The surface this antibody covers is mostly helical, mixing hydrophobic patches with exposed lysine and arginine, and it extends onto a loop near the target's C terminus. The target is an ANR family transcriptional regulator from Enterobacterales.

Target: MKSFSVFQQVATTAARFERTGDFVTAARLWRKAFVISVNPANENWCQVRAQHCENVLRRLTGNVMNSIGGVA

Starting antibody Fv: VH: QVQLQQSGPELVRPGVSVKISCKGSGYTFTDYFLHWVKQSHAESLEWIGVIYPGKGKTNYNQKFKDKATMTVDISSSTAYLELARLTSEDSAIYYCAREDIVYFPFDYWGQGTLVTVSS VL: DIVMTQTPKFLLVSAGDKVTITCKASQSISHELTWYQQKPGQSPKLLIYYASTRHAGVPDRFTGSGYGTDFTFTISTVQAEDLAVYFCQQELKTPYTFGGGTKVEIK

Backbone model:
Amino acid sequence: MKSFSVFQQVATTAARFERTGDFVTAARLWRKAFVISVNPANENWCQVRAQHCENVLRRLTGNVMNSIGGVA
Amino acid sequence: QVQLQQSGPELVRPGVSVKISCKGSGYTFTDYFLHWVKQSHAESLEWIGVIYPGKGKTNYNQKFKDKATMTVDISSSTAYLELARLTSEDSAIYYCAREDIVYFPFDYWGQGTLVTVSS
Amino acid sequence: DIVMTQTPKFLLVSAGDKVTITCKASQSISHELTWYQQKPGQSPKLLIYYASTRHAGVPDRFTGSGYGTDFTFTISTVQAEDLAVYFCQQELKTPYTFGGGTKVEIK
Repeated sequence: MKSFSVFQQVATTAARFERTGDFVTAARLWRKAFVISVNPANENWCQVRAQHCENVLRRLTGNVMNSIGGVA
Repeated sequence: QVQLQQSGPELVRPGVSVKISCKGSGYTFTDYFLHWVKQSHAESLEWIGVIYPGKGKTNYNQKFKDKATMTVDISSSTAYLELARLTSEDSAIYYCAREDIVYFPFDYWGQGTLVTVSS
Repeated sequence: DIVMTQTPKFLLVSAGDKVTITCKASQSISHELTWYQQKPGQSPKLLIYYASTRHAGVPDRFTGSGYGTDFTFTISTVQAEDLAVYFCQQELKTPYTFGGGTKVEIK
């Protein structure tokens, strides 16, 4: 197994964008990580993080789009 | 080197179906999303949908939901787009494009497959 | 669907000129905007994503900017090989949608 799976790369990048306040990109990446995840705990965590980012966006902009990103 | 090689041109009659292919090489096929895009002669690009080959999960543009079916064969690293009940409005160049999931860009595109629907 | 309005549709310029292309989204797409170049007879090529990030290997003369609904793509010093159709695309909300394209010709 390689040191970094695609899931780990996407989730790590999503977390980085979230920490820097780019909640649009973070939510989209969390929803993509949800799609590529192979275990239920990771799926749930990605969904929770995506929803959190979308909630932050709703408070900042007055609206949060439920379907941010293509595959999720 | 990453390559998306599409099947050759199709000339078909109205009302039949066509299935075009996109073979990925030089990368891990299941690590990327694959998109299909239609280019009409008079208009710009239209997004058809995306498939994740690792799970076969799809998301379609509603405009194409009853027209297009996306599938994959992981063993051959090949994606397929099937277009049903063709009309002249389906005549176009069809592209497959790879998405770098981490950064979102369609970083590699196939060469395109011309579909011509003649009466 | 998010409508992407791209202007102008056509530019005829001289080598060395500055080219400016704009895309306007019908609703905010944050920075989720990508620019493609399509040379005659070729498939689209990724130039810029996240509104302003150049893809690897893309020359510095290509730049992008914008946030929200108004986006700008610039070729600072156009060269003969830049003859192409340029497209913007939003990637915030499905269905992803493209601008109508800008054909750039070099006289």

Numbering runs sequentially along each chain. Antibody residues are labelled heavy or light, and all others belong to the target. Every structure and effect described here comes from computation, with no experiment behind it.

Round 1 combines heavy D31I and F104L with light L92V and T94V. Heavy Asp31 touches Val6, heavy Phe104 has no lasting contact, light Leu92 hydrogen-bonds backbone to backbone with Gly69, and light Thr94 grazes Gly69 and Gly70. Computed binding goes down, so the start is kept. The variant cannot be placed reliably, leaving the cause unexplained.

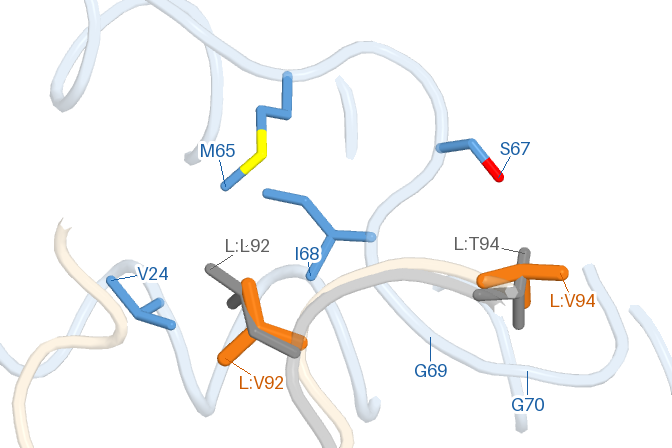
Light L92V and T94V on the earlier pose near Gly69 and Gly70, with old side chains gray, new ones orange and target residues blue. Only one of the repeated predictions is pictured each time, with dashes for its possible hydrogen bonds; the text counts only contacts that most of the models share.

Round 2 tries heavy F33T, V50T, I101D and F104L. Heavy Phe33 lies against Lys32, Val35, Ile36 and Val71, heavy Val50 meets Val71, and heavy Ile101 meets Val10 and Lys32. The set is computed to be strongly unfavorable and is dropped. No dependable pose emerges; plausibly, polar replacements suit these largely hydrophobic contacts poorly.

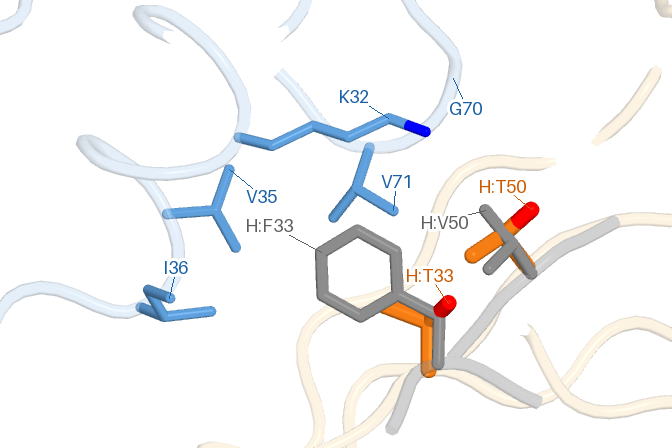
Heavy F33T and V50T on the earlier pose, with Lys32, Val35, Ile36 and Val71.

Round 3 makes heavy D31L and I101W, at the residues touching Val6 and the Val10–Lys32 pair, respectively. Computed binding goes down sharply, and the start stands. The pose is again uncertain, so crowding by tryptophan is only a guess.

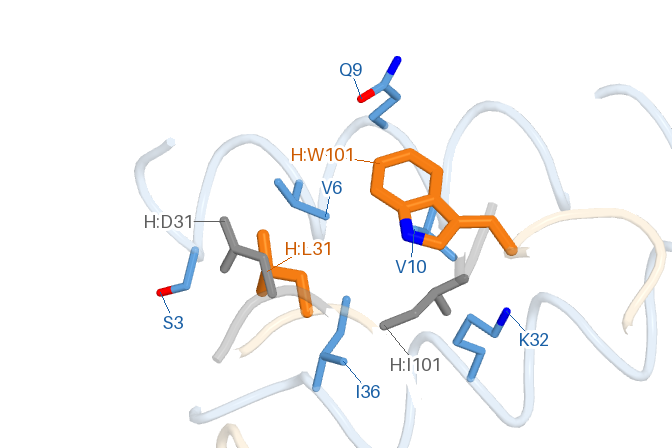
Heavy I101W and D31L near Val6, Val10 and Lys32.

In round 4, light Q27M replaces a glutamine with no persistent target contact. Computed binding is essentially unchanged, and the change is not kept. Methionine finds no partner either.

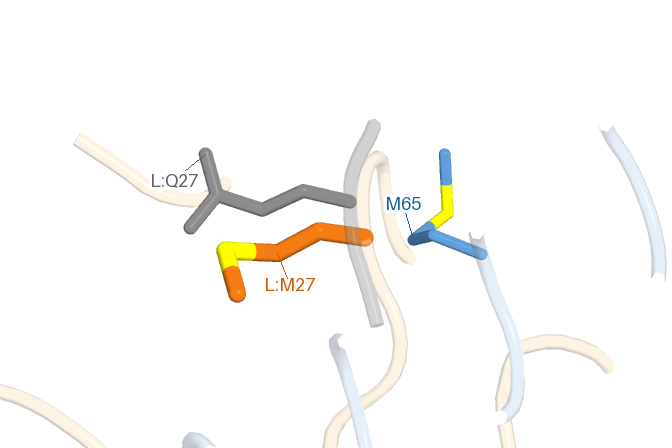
Light Q27M with Met65.

Round 5 tests light S30H, where serine rests against Val24. The change is computed to be about neutral and is set aside. Histidine still meets Val24, and light Tyr50 reaches Arg28, perhaps offsetting a lost hydrogen bond from light Glu32 to Thr25.

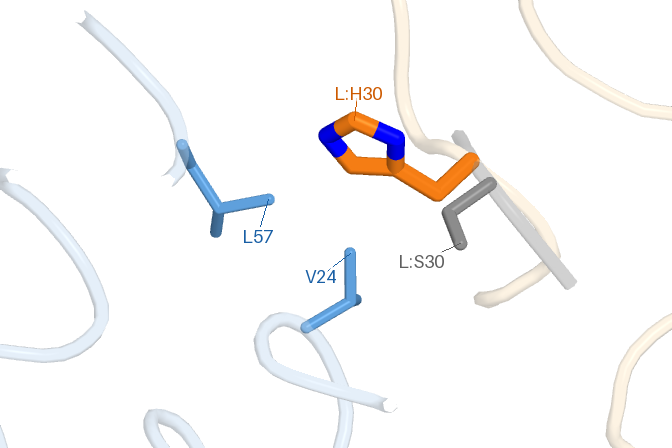
Light S30H with Val24 and Leu57.

Round 6 pairs light H31I with E32H. Both old residues hydrogen-bond to Thr25, and light Glu32 also lies against Arg28 in a salt bridge. Computed binding goes up greatly, making this the best design so far. Light Ile31 only brushes Asp22, but light His32 both contacts and hydrogen-bonds to Thr25 and Arg28. Heavy Asp100 and Ile101 gain backbone bonds to Lys32, while heavy Ile101 trades side-chain contact with Val10 and Lys32 for Val6. A ring offering both a flat face and polar atoms may suit this spot better than a charge, though the two changes share the credit.

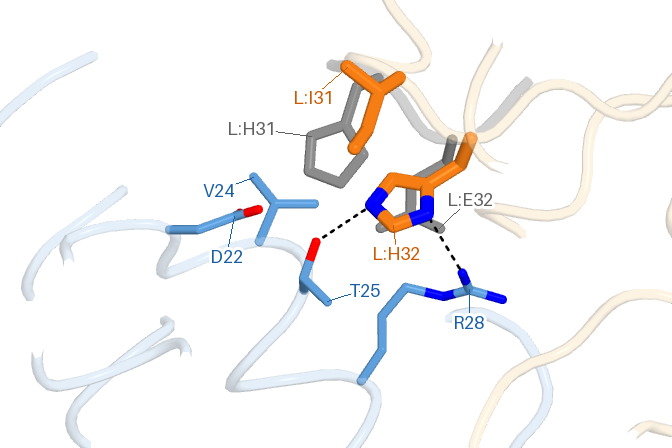
Light E32H and H31I with Asp22, Thr25 and Arg28.

Round 7 makes heavy V102L. The valine touches Gln9 and Thr13, and its backbone bonds to Lys32. This is computed to be very unfavorable and is discarded. Leucine adds Val10, but its own backbone bond to Lys32 and that of heavy Asp100 disappear, as do the contacts of heavy Tyr103 with Thr13 and Phe17. The longer side chain probably shifts the loop.

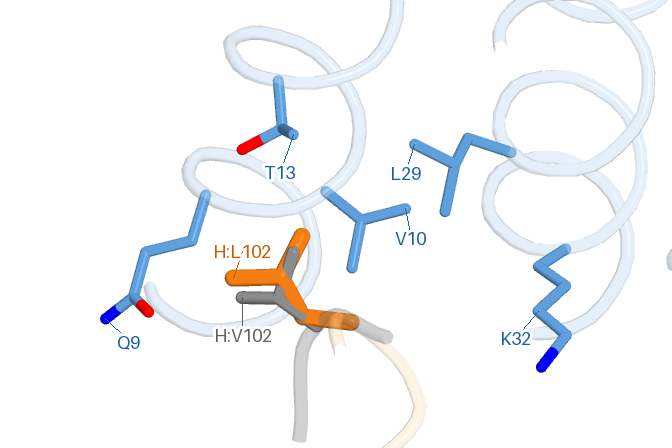
Heavy V102L with Gln9, Val10, Thr13 and Lys32.

Round 8 brings heavy K57L, D100A and I101L together with light E91D. All the old residues make hydrogen bonds involving a backbone: heavy Lys57 with Ala72, heavy Asp100 and Ile101 with Lys32, and light Glu91 with Arg28. Heavy Ile101 also touches Val6. Computed binding goes up, and all four changes enter the best design so far. Heavy Leu101 spans Val6, Gln9 and Val10, light Asp91 adds a salt bridge to Arg28, and heavy Leu57 skims Val35 and Val71. Heavy 100 and 101 retain their backbone bonds. Fuller hydrophobic coverage may help, but no single change is isolated.

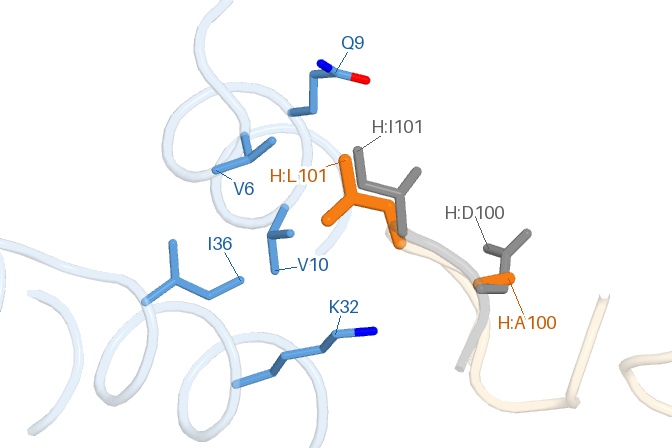
Heavy I101L and D100A with Val6, Gln9, Val10 and Lys32.

Round 9 tries heavy F33L, N59D and A100S with light L92Y. Heavy Phe33 covers Lys32, Val35, Ile36 and Val71; heavy Asn59 bonds to the Gly70 backbone and touches Val71; heavy Ala100 bonds to Lys32; and light Leu92 meets Arg28 and Gly69. Computed binding goes down steeply, and none is retained. Heavy Ser100 keeps its backbone bond, but heavy Leu33 reaches only Lys32, heavy Asp59 loses contact, and light Tyr92 moves to Val24. Uncovering the hydrophobic patch and releasing the target's loop probably both cost something.

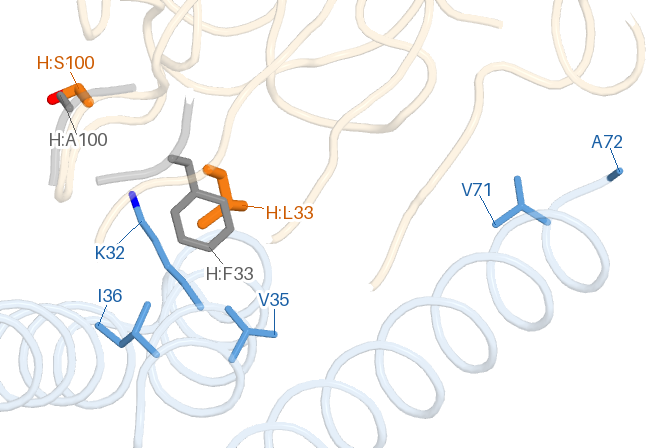
Heavy F33L and A100S with Lys32, Val35, Ile36 and Val71.

In round 10, heavy G56A adds a methyl group where glycine has no regular target contact. Computed binding holds about level, so glycine stays. Alanine also makes no contact, and losing neighboring contacts with Gly69 and Gly70 seems to matter little.

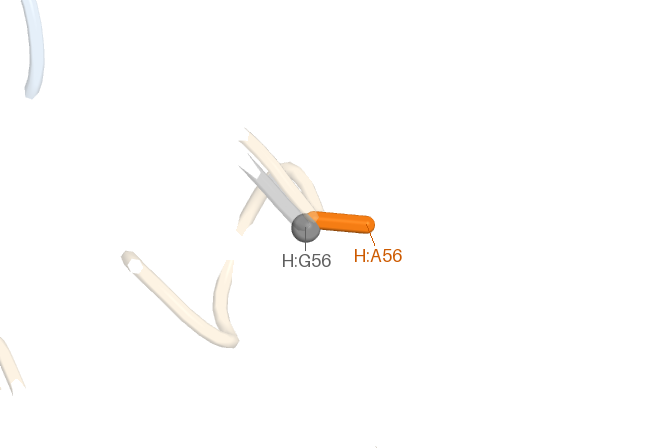
Heavy G56A, with no target residue near enough to draw.

Round 11 introduces heavy D31Y, at the Val6 contact, and heavy L57W, where leucine skims Val35 and Val71. The pair is computed to be unfavorable and is left behind. Tyrosine keeps Val6 and tryptophan presses against both valines, but heavy Asn59 loses Gly70 and Val71, and heavy Val50 loses Gly70. The added bulk may displace the target's loop.

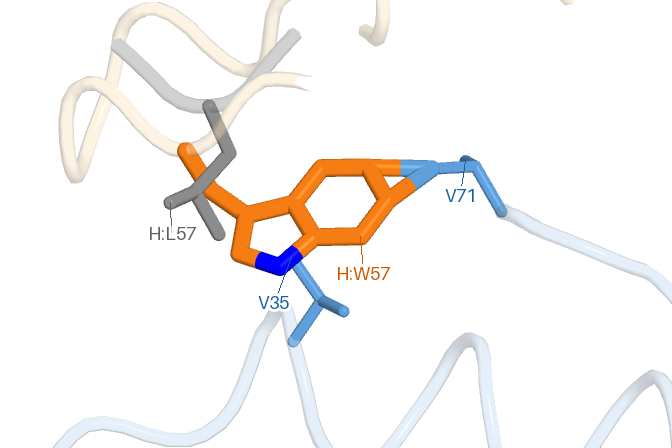
Heavy L57W with Val35 and Val71.

Round 12 makes heavy Y103S, replacing a tyrosine that only grazes Lys32. Computed binding goes up, and serine joins the best design so far. Its backbone hydrogen-bonds to Lys32. Shedding a large, little-used ring may let the loop settle around the lysine.

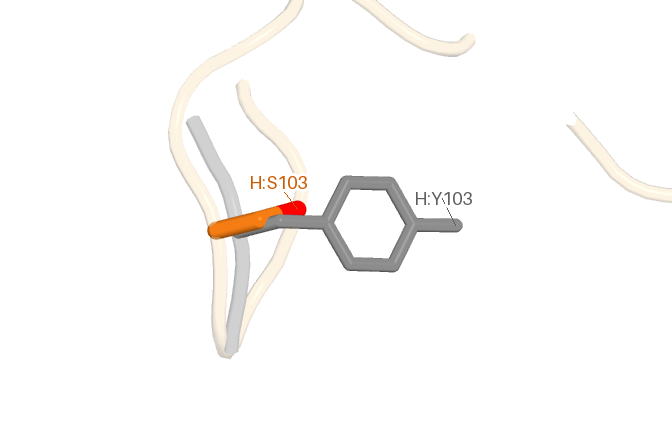
Heavy Y103S, with no target residue near enough to draw.

Round 13 tests light D91T, where aspartate holds Arg28 through a backbone bond and a salt bridge. The change is computed to make little difference, and aspartate remains. Threonine keeps the backbone bond, and light Tyr96 gains a hydrogen bond to Arg28. The salt bridge therefore looks replaceable.

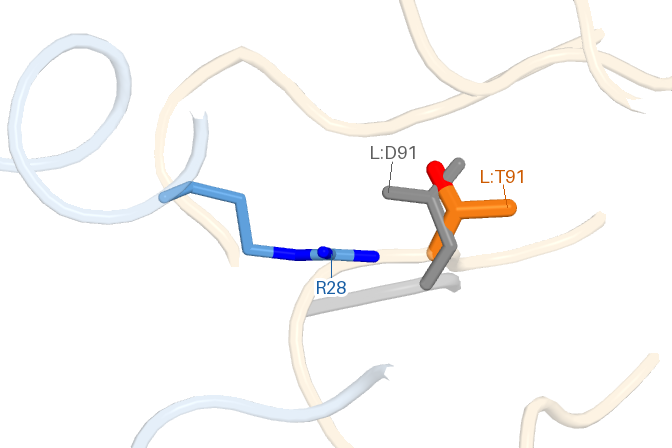
Light D91T with Arg28.

Round 14 combines heavy V50F, S103A and F104V with light S30A. Heavy Val50 touches Gly70, heavy Ser103 bonds to Lys32, heavy Phe104 lies against Arg28 and Leu29, and light Ser30 meets Val24. Computed binding goes down, and the set is rejected. Heavy Ala103 preserves the backbone bond, but heavy Val104 loses Leu29 and light Ala30 hardly reaches Val24. Heavy Phe50 makes no stable contact, and heavy Asn59 releases Gly70 and Val71. These scattered losses probably add up.

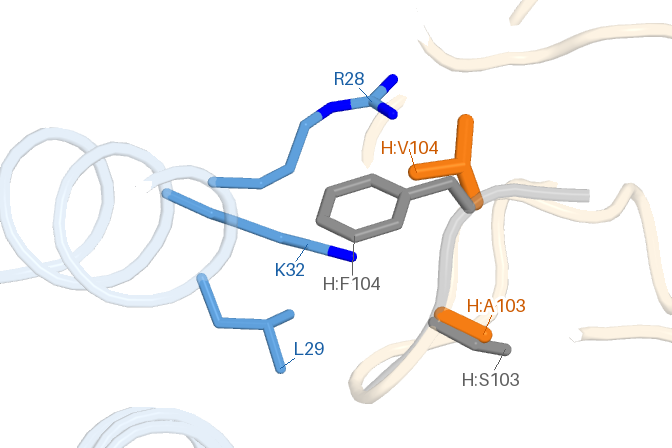
Heavy F104V and S103A with Arg28, Leu29 and Lys32.

Round 15 makes heavy K55H, T58L and N59L with light Y96L. Heavy Lys55 bonds to the backbones of Val35 and Ser37 and forms a salt bridge with Glu43. Heavy Thr58 brushes Val71, while heavy Asn59 and light Tyr96 bond to the backbones of Gly70 and Gly69, respectively. The result is computed to be highly unfavorable and is not adopted. The antibody docks differently: heavy His55 meets Arg31, heavy Leu58 grazes Ile68, heavy Leu59 meets Val24, Arg28 and Ile68, and light Leu96 meets Arg28. Those polar anchors likely helped fix the earlier orientation.

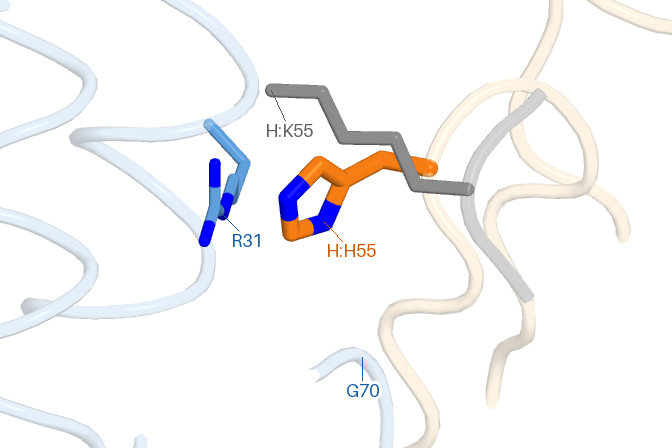
Heavy K55H with Arg31 and Gly70, the old binder laid onto the new pose.

Round 16 pairs heavy T58F, at the threonine brushing Val71, with light Y50I, where tyrosine lies against Phe17 and Thr25. Computed binding goes down a long way, and neither is kept. Both new residues lose contact, heavy Asn59 lets go of Gly70 and Val71, and heavy Phe33 loses Val71. Removing the aromatic cover on Phe17 and disturbing the target's loop could each contribute.

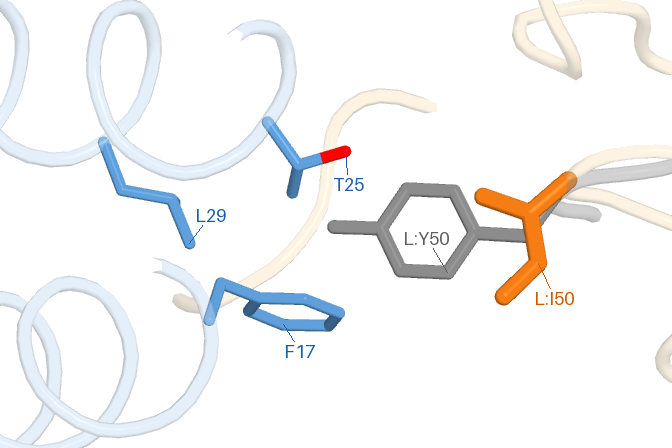
Light Y50I with Phe17, Thr25 and Leu29.

The best design overall comes from round 12, carrying heavy K57L, D100A, I101L and Y103S with light H31I, E32H and E91D. Its computed binding is far above the start's, and its interface is modelled with confidence.

Final design: VH: QVQLQQSGPELVRPGVSVKISCKGSGYTFTDYFLHWVKQSHAESLEWIGVIYPGKGLTNYNQKFKDKATMTVDISSSTAYLELARLTSEDSAIYYCAREALVSFPFDYWGQGTLVTVSS VL: DIVMTQTPKFLLVSAGDKVTITCKASQSISIHLTWYQQKPGQSPKLLIYYASTRHAGVPDRFTGSGYGTDFTFTISTVQAEDLAVYFCQQDLKTPYTFGGGTKVEIK

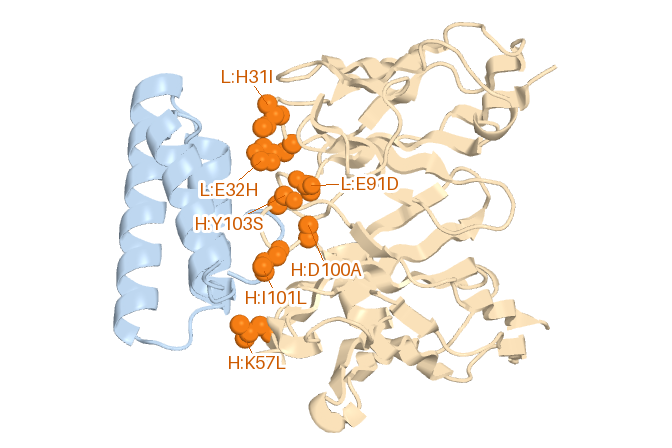
The final complex, with the target pale blue, the binder pale orange and changed side chains as orange spheres.

The predictions favor a binder built around Lys32 and Arg28. Lys32 takes a salt bridge from heavy Glu99 and backbone bonds from heavy 100, 101 and 103, with a small side chain preferred at 103. Arg28 and Thr25 suit light His32, introduced alongside light Ile31, while the charge at light 91 appears optional.

Around these, the predictions favor fitted aliphatic side chains, leucine at heavy 101 and valine at heavy 102, against the Val6–Thr13 helix. The best design keeps aromatics at heavy 33 and 52 over Val35, heavy 104 over Leu29, and light 50 over Phe17. It also keeps polar anchors: heavy Lys55 for Glu43, and heavy Asn59 and light Tyr96 for the Gly69–Gly70 backbone. Evidence for the aromatics and anchors comes from contacts and combined changes, so it is less direct. The predictions argue against lengthening heavy 102 and, more tentatively, against stripping those rings and anchors or adding bulk at heavy 50, 57 and 58 beside the target's terminal loop.